Student: The target is a bacterial DUF4357 domain-containing protein.

Target sequence: MRNGQGIYANYKGRTYQAAVYSTGIIRLRGKKYLTPTAAAMSIVDSRTRNGWTFWMYKDGKGNLVPLKKLRK

Starting binder: SNYYYNYPVTILVENPKPGTNLFPVLVYDHKRETNSTYTARFDKKTRILTIRGKGMRRTVDLSKYDIKSDDDLKDAIRDVVYKALAQ

Modelled complex:
Amino acid sequence: MRNGQGIYANYKGRTYQAAVYSTGIIRLRGKKYLTPTAAAMSIVDSRTRNGWTFWMYKDGKGNLVPLKKLRK
Amino acid sequence: SNYYYNYPVTILVENPKPGTNLFPVLVYDHKRETNSTYTARFDKKTRILTIRGKGMRRTVDLSKYDIKSDDDLKDAIRDVVYKALAQ
């Protein structure tokens, strides 16, 4: 994963953008989060969301794919 | 989740290629786990939006949308694409 990789989510008709760094830190709307789920929970006003499927990224082919595809 | 309440997709509308009115539209279907790409063209004079891609062609008059910025236009494009996919 590229440091500062853009990640995206739709929630209630809006698109949110964040960045994920090589440390695993996510920056969203000027704040830092330790996990994708913690970042997702700053947006979602209902039950817990799995951040690894909530957040999407653009892969090397330009396709929009869930963040979980980066895990090995 | 990354989808509208009625249909499980995430839609990203990208900035148009410089010098064009063509917006790439990237879609992920969470149920099927598949990707699709569409193109949206907006004619500012007629306010007609055309969406094209595999299995989709939509023409929509955006006159009723309150479009004051590029972000408003992208939101409208996302809404049109969502509704077309949810049918």

Tutor: Every structure and change in binding here comes from a computational model, not from measurement.

Student: The first round makes Leu12His and His30Trp in the binder. Strand residue Leu12 rests against target Tyr8, Lys58 and Leu64, and loop residue His30 against target Met56. Does the pair disrupt association?

Tutor: Yes, predicted association is severely disrupted, so the start remains our reference, the best design so far. No reliable bound arrangement emerges, and neither edit can be singled out.

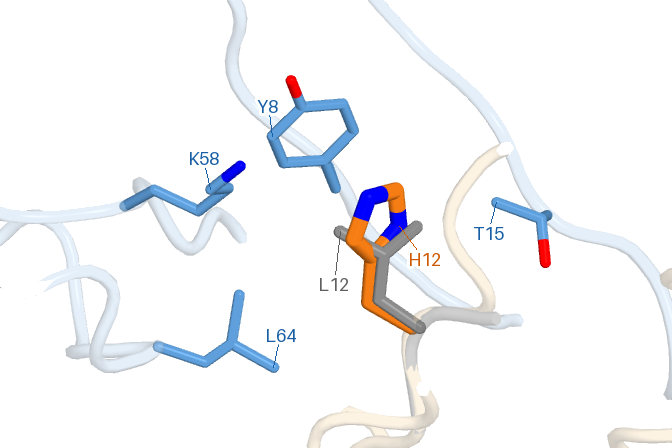
Leu12His near target Tyr8, Lys58 and Leu64, with the old side chain gray, the new one orange and target residues blue. Here and below, any dashes link polar atoms that lie close in one sampled model; some don't hold up in repeat predictions, and the text doesn't count them.

Student: Identify the impact on binding strength of His30Trp alone, at the loop contact with target Met56.

Tutor: Predicted binding strength decreases. The larger ring reaches target Thr53 and Pro66 as well as Met56, but binder Thr10 loses target Leu64. Accommodating tryptophan may disturb nearby packing.

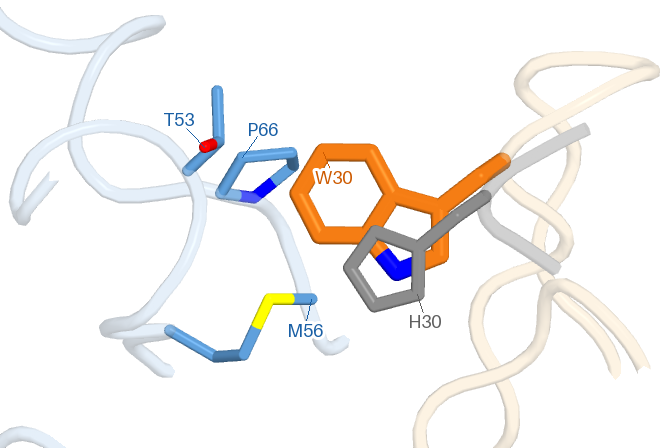
His30Trp with target Thr53, Met56 and Pro66.

Student: Could Leu12His alone, beside target Tyr8, Lys58 and Leu64, cost the binder some grip?

Tutor: Yes, the modelled grip loosens. Histidine keeps target Tyr8 and Leu64 but loses Lys58, perhaps because a polar ring fits lysine's hydrocarbon stem less well than leucine does.

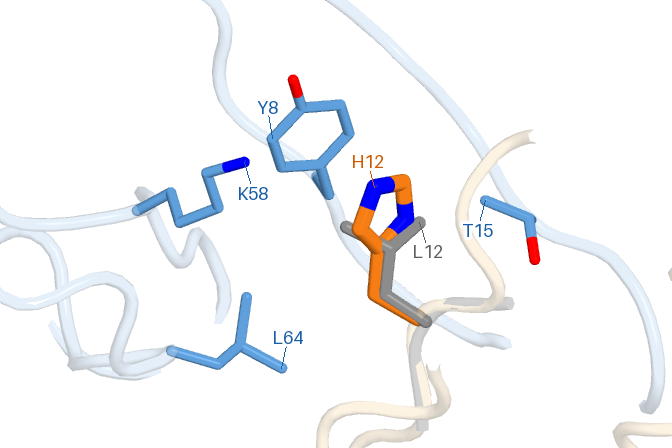
Leu12His with target Tyr8, Thr15, Lys58 and Leu64.

Student: Binder Thr10, on the first strand, touches target Met56 and Leu64. Does Thr10Ser disrupt association?

Tutor: No, association is predicted to improve, and this becomes the reference. Serine touches only target Met56, while binder Glu33 gains a salt bridge to target Lys69. Removing a methyl group may let the surfaces settle differently.

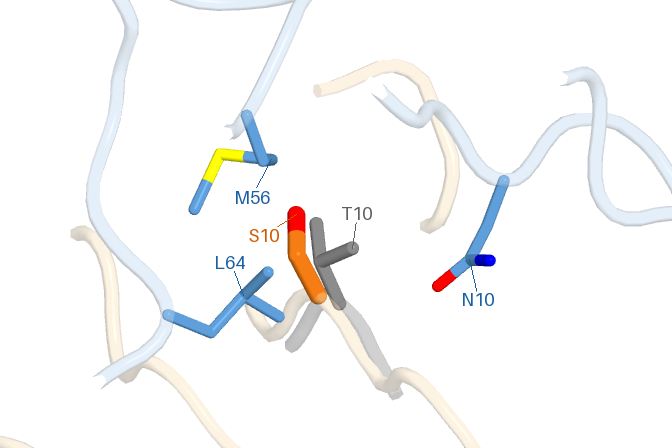
Thr10Ser with target Asn10, Met56 and Leu64.

Student: Next door, binder Ile11 hydrogen-bonds through its backbone to target Asn10. What does Ile11Val do to binding strength?

Tutor: Computed binding strength decreases, so the edit is set aside. Valine is one carbon smaller but makes the same backbone bond, and the contacts don't explain the loss.

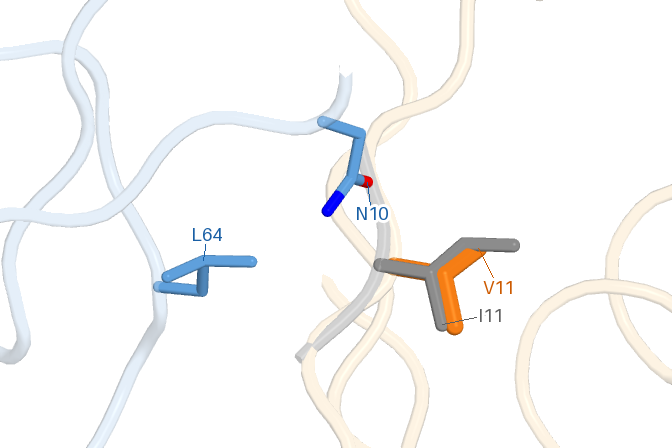
Ile11Val with target Asn10 and Leu64.

Student: This round combines Ile11Val, Leu12His and His30Trp, at the contacts already described, with Tyr3Asp, replacing a loop tyrosine that lies against target Asn10. Could that cost some grip?

Tutor: No, the predicted grip tightens, and all four edits enter the reference. Binder Asp3 forms a salt bridge with target Arg49, and binder helix residues Asp72 and Asp75 both pair with target Arg14. Val11 keeps its backbone bond, His12 touches target Tyr8 and Leu64, and Trp30 meets target Thr53 and Pro66. Binder Tyr28 loses target Leu64, and binder Arg78 loses target Arg14.

The new charge pairs may explain why three edits that hurt separately are acceptable here. Tyr3Asp has no round of its own, though, so the credit belongs to the combination.

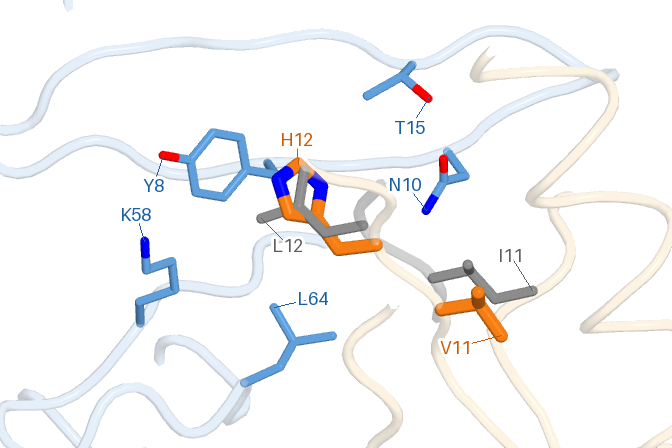
Leu12His and Ile11Val with target Tyr8, Asn10, Lys58 and Leu64.

Student: Next come Ser1Tyr, Tyr4Leu, Asn35His and Asp75Phe. In the binder, Ser1 has no lasting contact, Tyr4 touches target Phe54, and Asn35 touches target Asn63 and bonds to the backbone of target Leu64. Asp75 engages target Gly13, Arg14 and Thr15. Is association disrupted?

Tutor: Yes, severely in the prediction, which finds no dependable placement. Phenylalanine cannot reproduce aspartate's salt bridge or side-chain hydrogen bonds, a plausible cause, although the other edits may contribute.

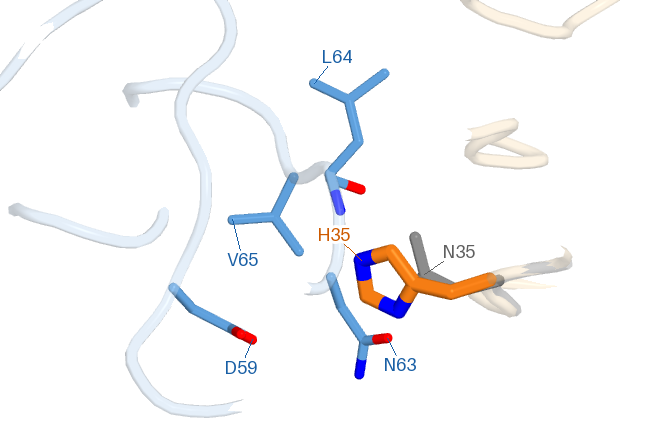
Asn35His with target Asn63, Leu64 and Val65.

Student: Identify the impact of Val11Ile, Tyr28Phe, Trp30Leu and Glu33Gly. Binder Val11 bonds to target Asn10, Tyr28 touches target Met56 and Pro66, Trp30 touches target Thr53 and Pro66, and Glu33 pairs with target Lys69.

Tutor: Predicted binding strength falls sharply, leaving no trustworthy complex. Glycine removes a charge and may loosen the strand, while leucine offers less surface than tryptophan, but their effects aren't separated.

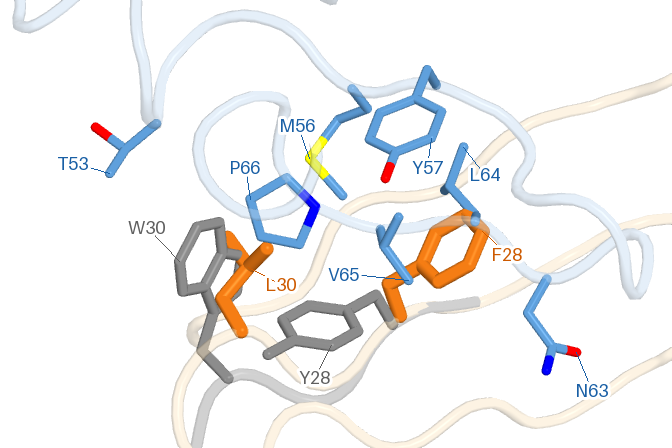
Tyr28Phe and Trp30Leu with target Thr53, Met56 and Pro66.

Student: Could Tyr28Phe alone, on the second strand against target Met56 and Pro66, weaken the grip?

Tutor: No, the modelled grip stays about as before, and the reference keeps tyrosine. Phenylalanine retains both contacts and adds target Leu64, while binder Trp30 gains target Met56. The hydroxyl seems dispensable, so this edit alone is unlikely to explain the previous round.

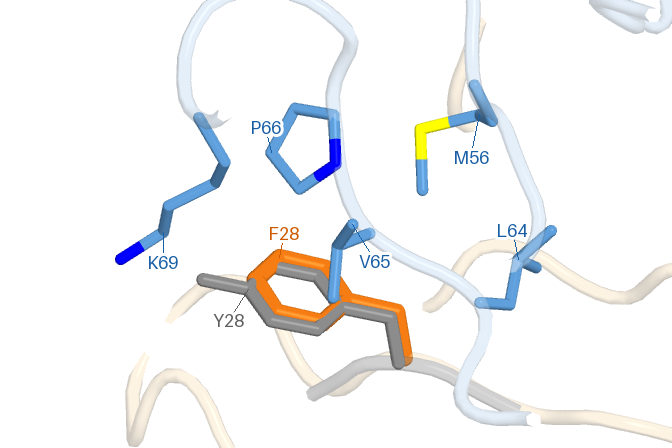
Tyr28Phe with target Met56, Leu64 and Pro66.

Student: Binder loop residue Glu14 lies against target Lys58 and forms a salt bridge with it. Does Glu14Arg disrupt association?

Tutor: Yes, predicted association suffers greatly, and the binder has no well-defined position. The likely reason is that reversing the charge turns attraction to the lysine into repulsion.

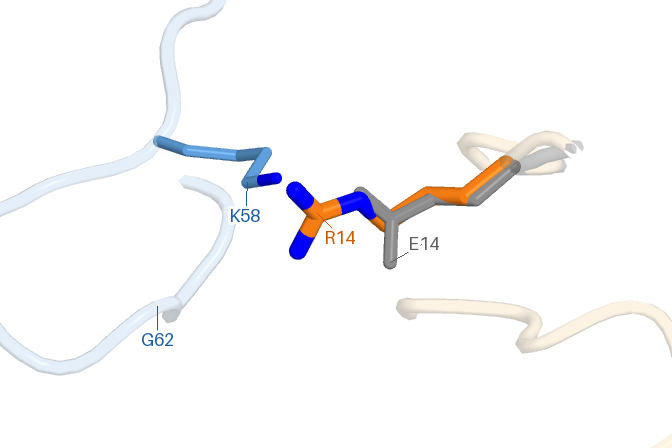
Glu14Arg with target Lys58 and Gly62.

Student: Asn6, in the binder's opening loop, hydrogen-bonds to the backbone of target Phe54. How does Asn6Tyr affect binding strength?

Tutor: Computed strength drops steeply. Tyrosine finds no stable contact, and binder Asp72 loses its salt bridge to target Arg14. The small amide may anchor the loop in a way the bulky ring cannot.

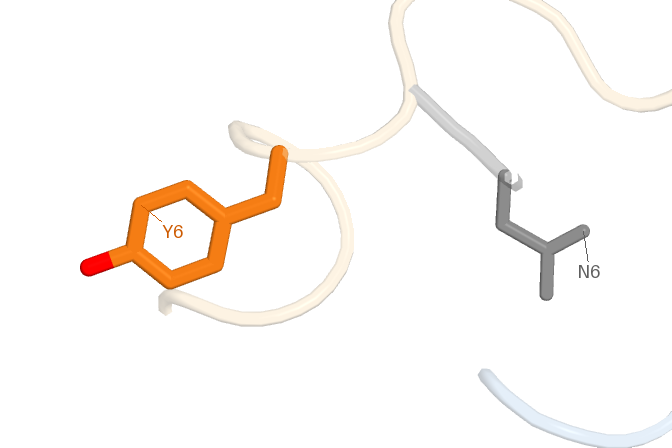
Asn6Tyr, with no target residue near enough to be drawn.

Student: Could Asp3Gly with Asp75Asn cost some grip? Binder Asp3 pairs with target Arg49, while Asp75 pairs with target Arg14, bonds to target Thr15 and touches target Gly13.

Tutor: Yes, the predicted grip loosens greatly. Gly3 only grazes target Arg49, and Asn75 is left bonding to the backbone of target Gly13. Asparagine is about aspartate's size, so lost charge is a likely cause, though the positions can't be judged separately.

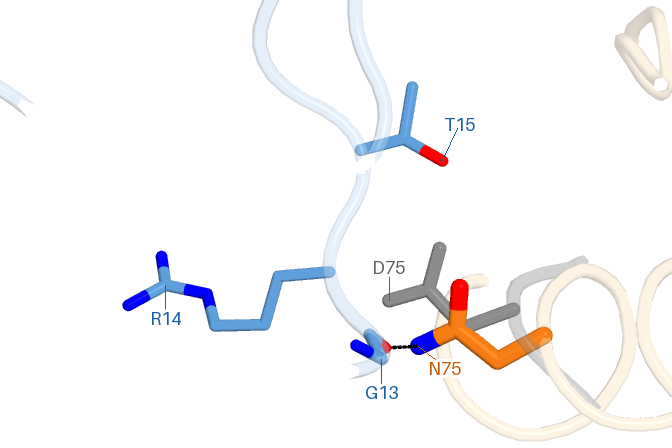
Asp75Asn with target Gly13, Arg14 and Thr15.

Student: Now take the loop edits Asn2Thr, Asp3Trp, Tyr4Thr and Trp30Phe. Binder Asn2 brushes target Lys12, Asp3 pairs with target Arg49, Tyr4 touches target Phe54, and Trp30 touches target Thr53 and Pro66. Do they disrupt association?

Tutor: Yes, modelled association is much weaker. Thr2 just reaches target Arg49, Trp3 and Thr4 have no lasting partners, and Phe30 sits on target Met56 and Pro66. Binder Tyr28 gains target Leu64 and Arg78 bonds to target Thr15, but Asp72 loses its salt bridge and Asp75 loses some contact with target Arg14 and Thr15. The losses at the acidic residues may outweigh the gains.

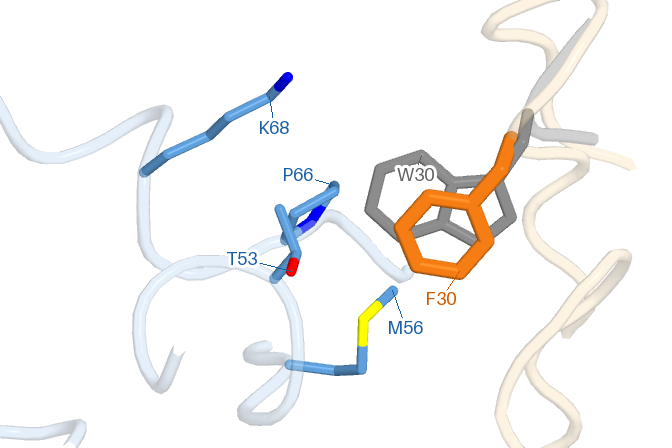
Trp30Phe with target Thr53, Met56 and Pro66.

Student: Identify the impact of Tyr5Asp, in the opening loop, with Phe42Tyr, on the third strand. Neither binder residue consistently touches the target in the reference.

Tutor: Predicted binding strength increases, and both edits join the reference. Neither new residue makes a lasting contact, although binder Tyr28 regains target Leu64. Extra negative charge may suit a target rich in lysine and arginine, but direct contacts don't explain the gain, and neither edit is isolated.

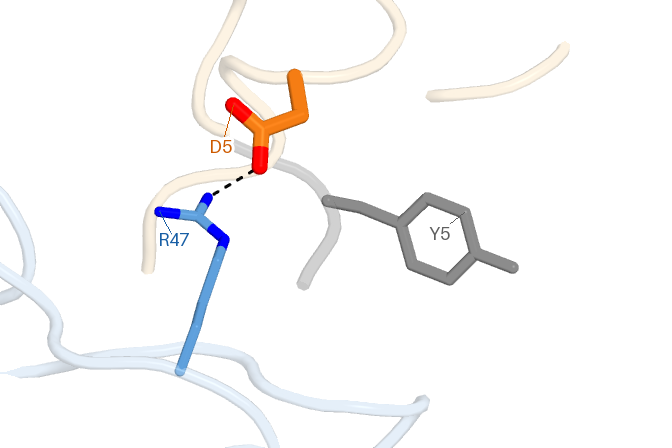
Tyr5Asp with target Arg47.

Student: Could Ser10Leu, Glu14Lys, Tyr28His and Asp75Glu cost some grip? Binder Ser10 touches target Met56, Glu14 pairs with target Lys58, Tyr28 covers target Met56, Leu64 and Pro66, and Asp75 holds target Arg14 and Thr15.

Tutor: Yes, the computed grip is far looser, with no convincing bound structure. A positive charge facing target Lys58 echoes Glu14Arg, though the other edits could also spoil the fit.

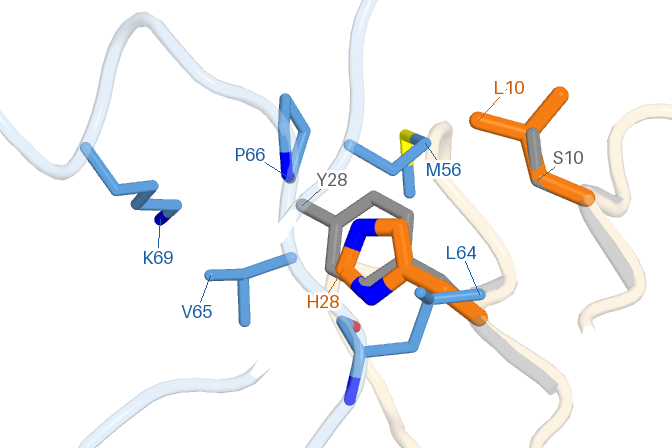
Tyr28His and Ser10Leu with target Met56, Leu64 and Pro66.

Student: Do Asn2Asp, Glu14Trp, Asp75Ser and Arg78His disrupt association? Binder Asn2 now skims target Arg49, Thr53 and Phe54, Arg78 bonds to target Asn10, and Glu14 and Asp75 pair with target Lys58 and Arg14.

Tutor: Yes, association is predicted to be badly disrupted, and the binder's placement is uncertain. Removing two acids that form salt bridges probably contributes.

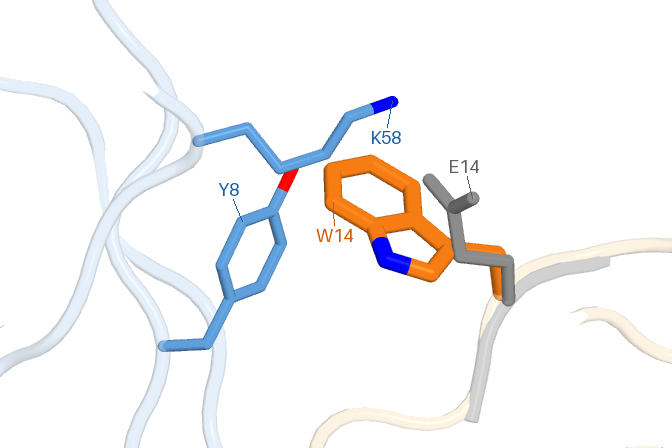
Glu14Trp with target Tyr8 and Lys58.

Student: What is the impact of Trp30Tyr, where the binder loop meets target Thr53 and Pro66?

Tutor: Expected binding strength decreases sharply, with no reliable complex to inspect. Tryptophan's broader ring may matter in this reference. Yet histidine does better than tryptophan in the starting design, so the preference appears to depend on the surrounding sequence.

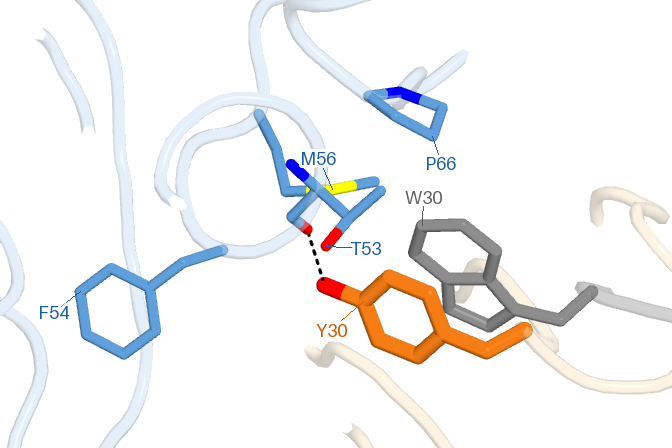
Trp30Tyr with target Thr53, Phe54, Met56 and Pro66.

Student: Binder Ser1 now touches target Ala9 and bonds to the backbone of target Asn10, while Leu26, on the second strand, rests on target Lys58 and Leu64. Could Ser1Glu with Leu26Ser cost some grip?

Tutor: Yes, the predicted grip loosens greatly. Glu1 merely grazes target Tyr11, and Ser26 keeps only target Leu64. Both the lost terminal bond and the reduced hydrophobic packing could contribute.

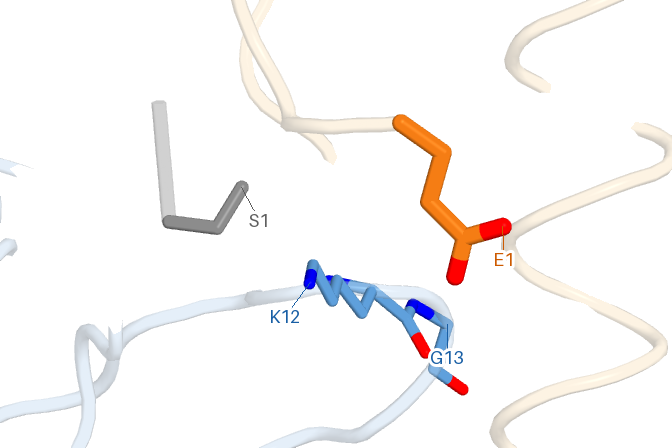
Ser1Glu with target Lys12 and Gly13.

Student: Which design is best overall?

Tutor: The one carrying Tyr3Asp, Tyr5Asp, Thr10Ser, Ile11Val, Leu12His, His30Trp and Phe42Tyr. It is predicted to bind far better than the start, with a confidently modelled interface.

Its sequence: SNDYDNYPVSVHVENPKPGTNLFPVLVYDWKRETNSTYTARYDKKTRILTIRGKGMRRTVDLSKYDIKSDDDLKDAIRDVVYKALAQ

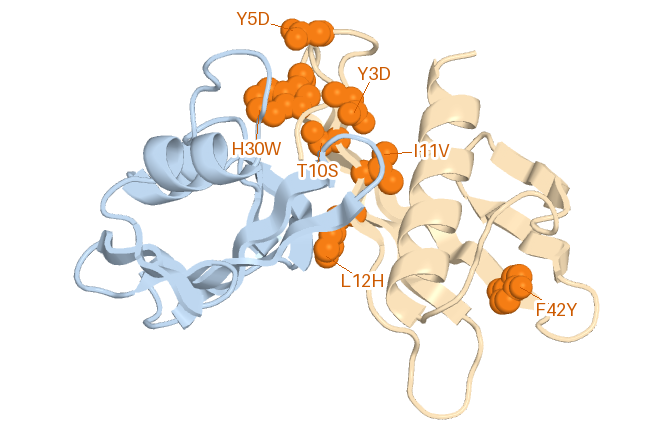
The final complex, with the target pale blue, the binder pale orange and side chains that differ from the start as orange spheres.

Student: What does this target want from a binder?

Tutor: The predictions favor acids facing its basic residues: binder Glu14 at target Lys58, Glu33 at target Lys69, and Asp72 and Asp75 at target Arg14. Binder Asp3 pairs with target Arg49 when introduced, though that is not among the final design's main contacts.

They also favor covering the target's Tyr8, Met56, Leu64 and Pro66. The binder does this with a small Ser10, a hydrophobic Leu26, tyrosine or phenylalanine at position 28, and His12 and Trp30, which arrive successfully only as part of a combination. Binder Ser1 and Arg78 add hydrogen bonds to target Asn10, and Asn35 to the backbone of target Leu64.

On the binder, the predictions argue against a positive charge at position 14, tyrosine at 6 or 30, and combinations that remove the paired acids or shrink Leu26. They also favor judging each edit in context, since one that hurts alone can belong to a better design.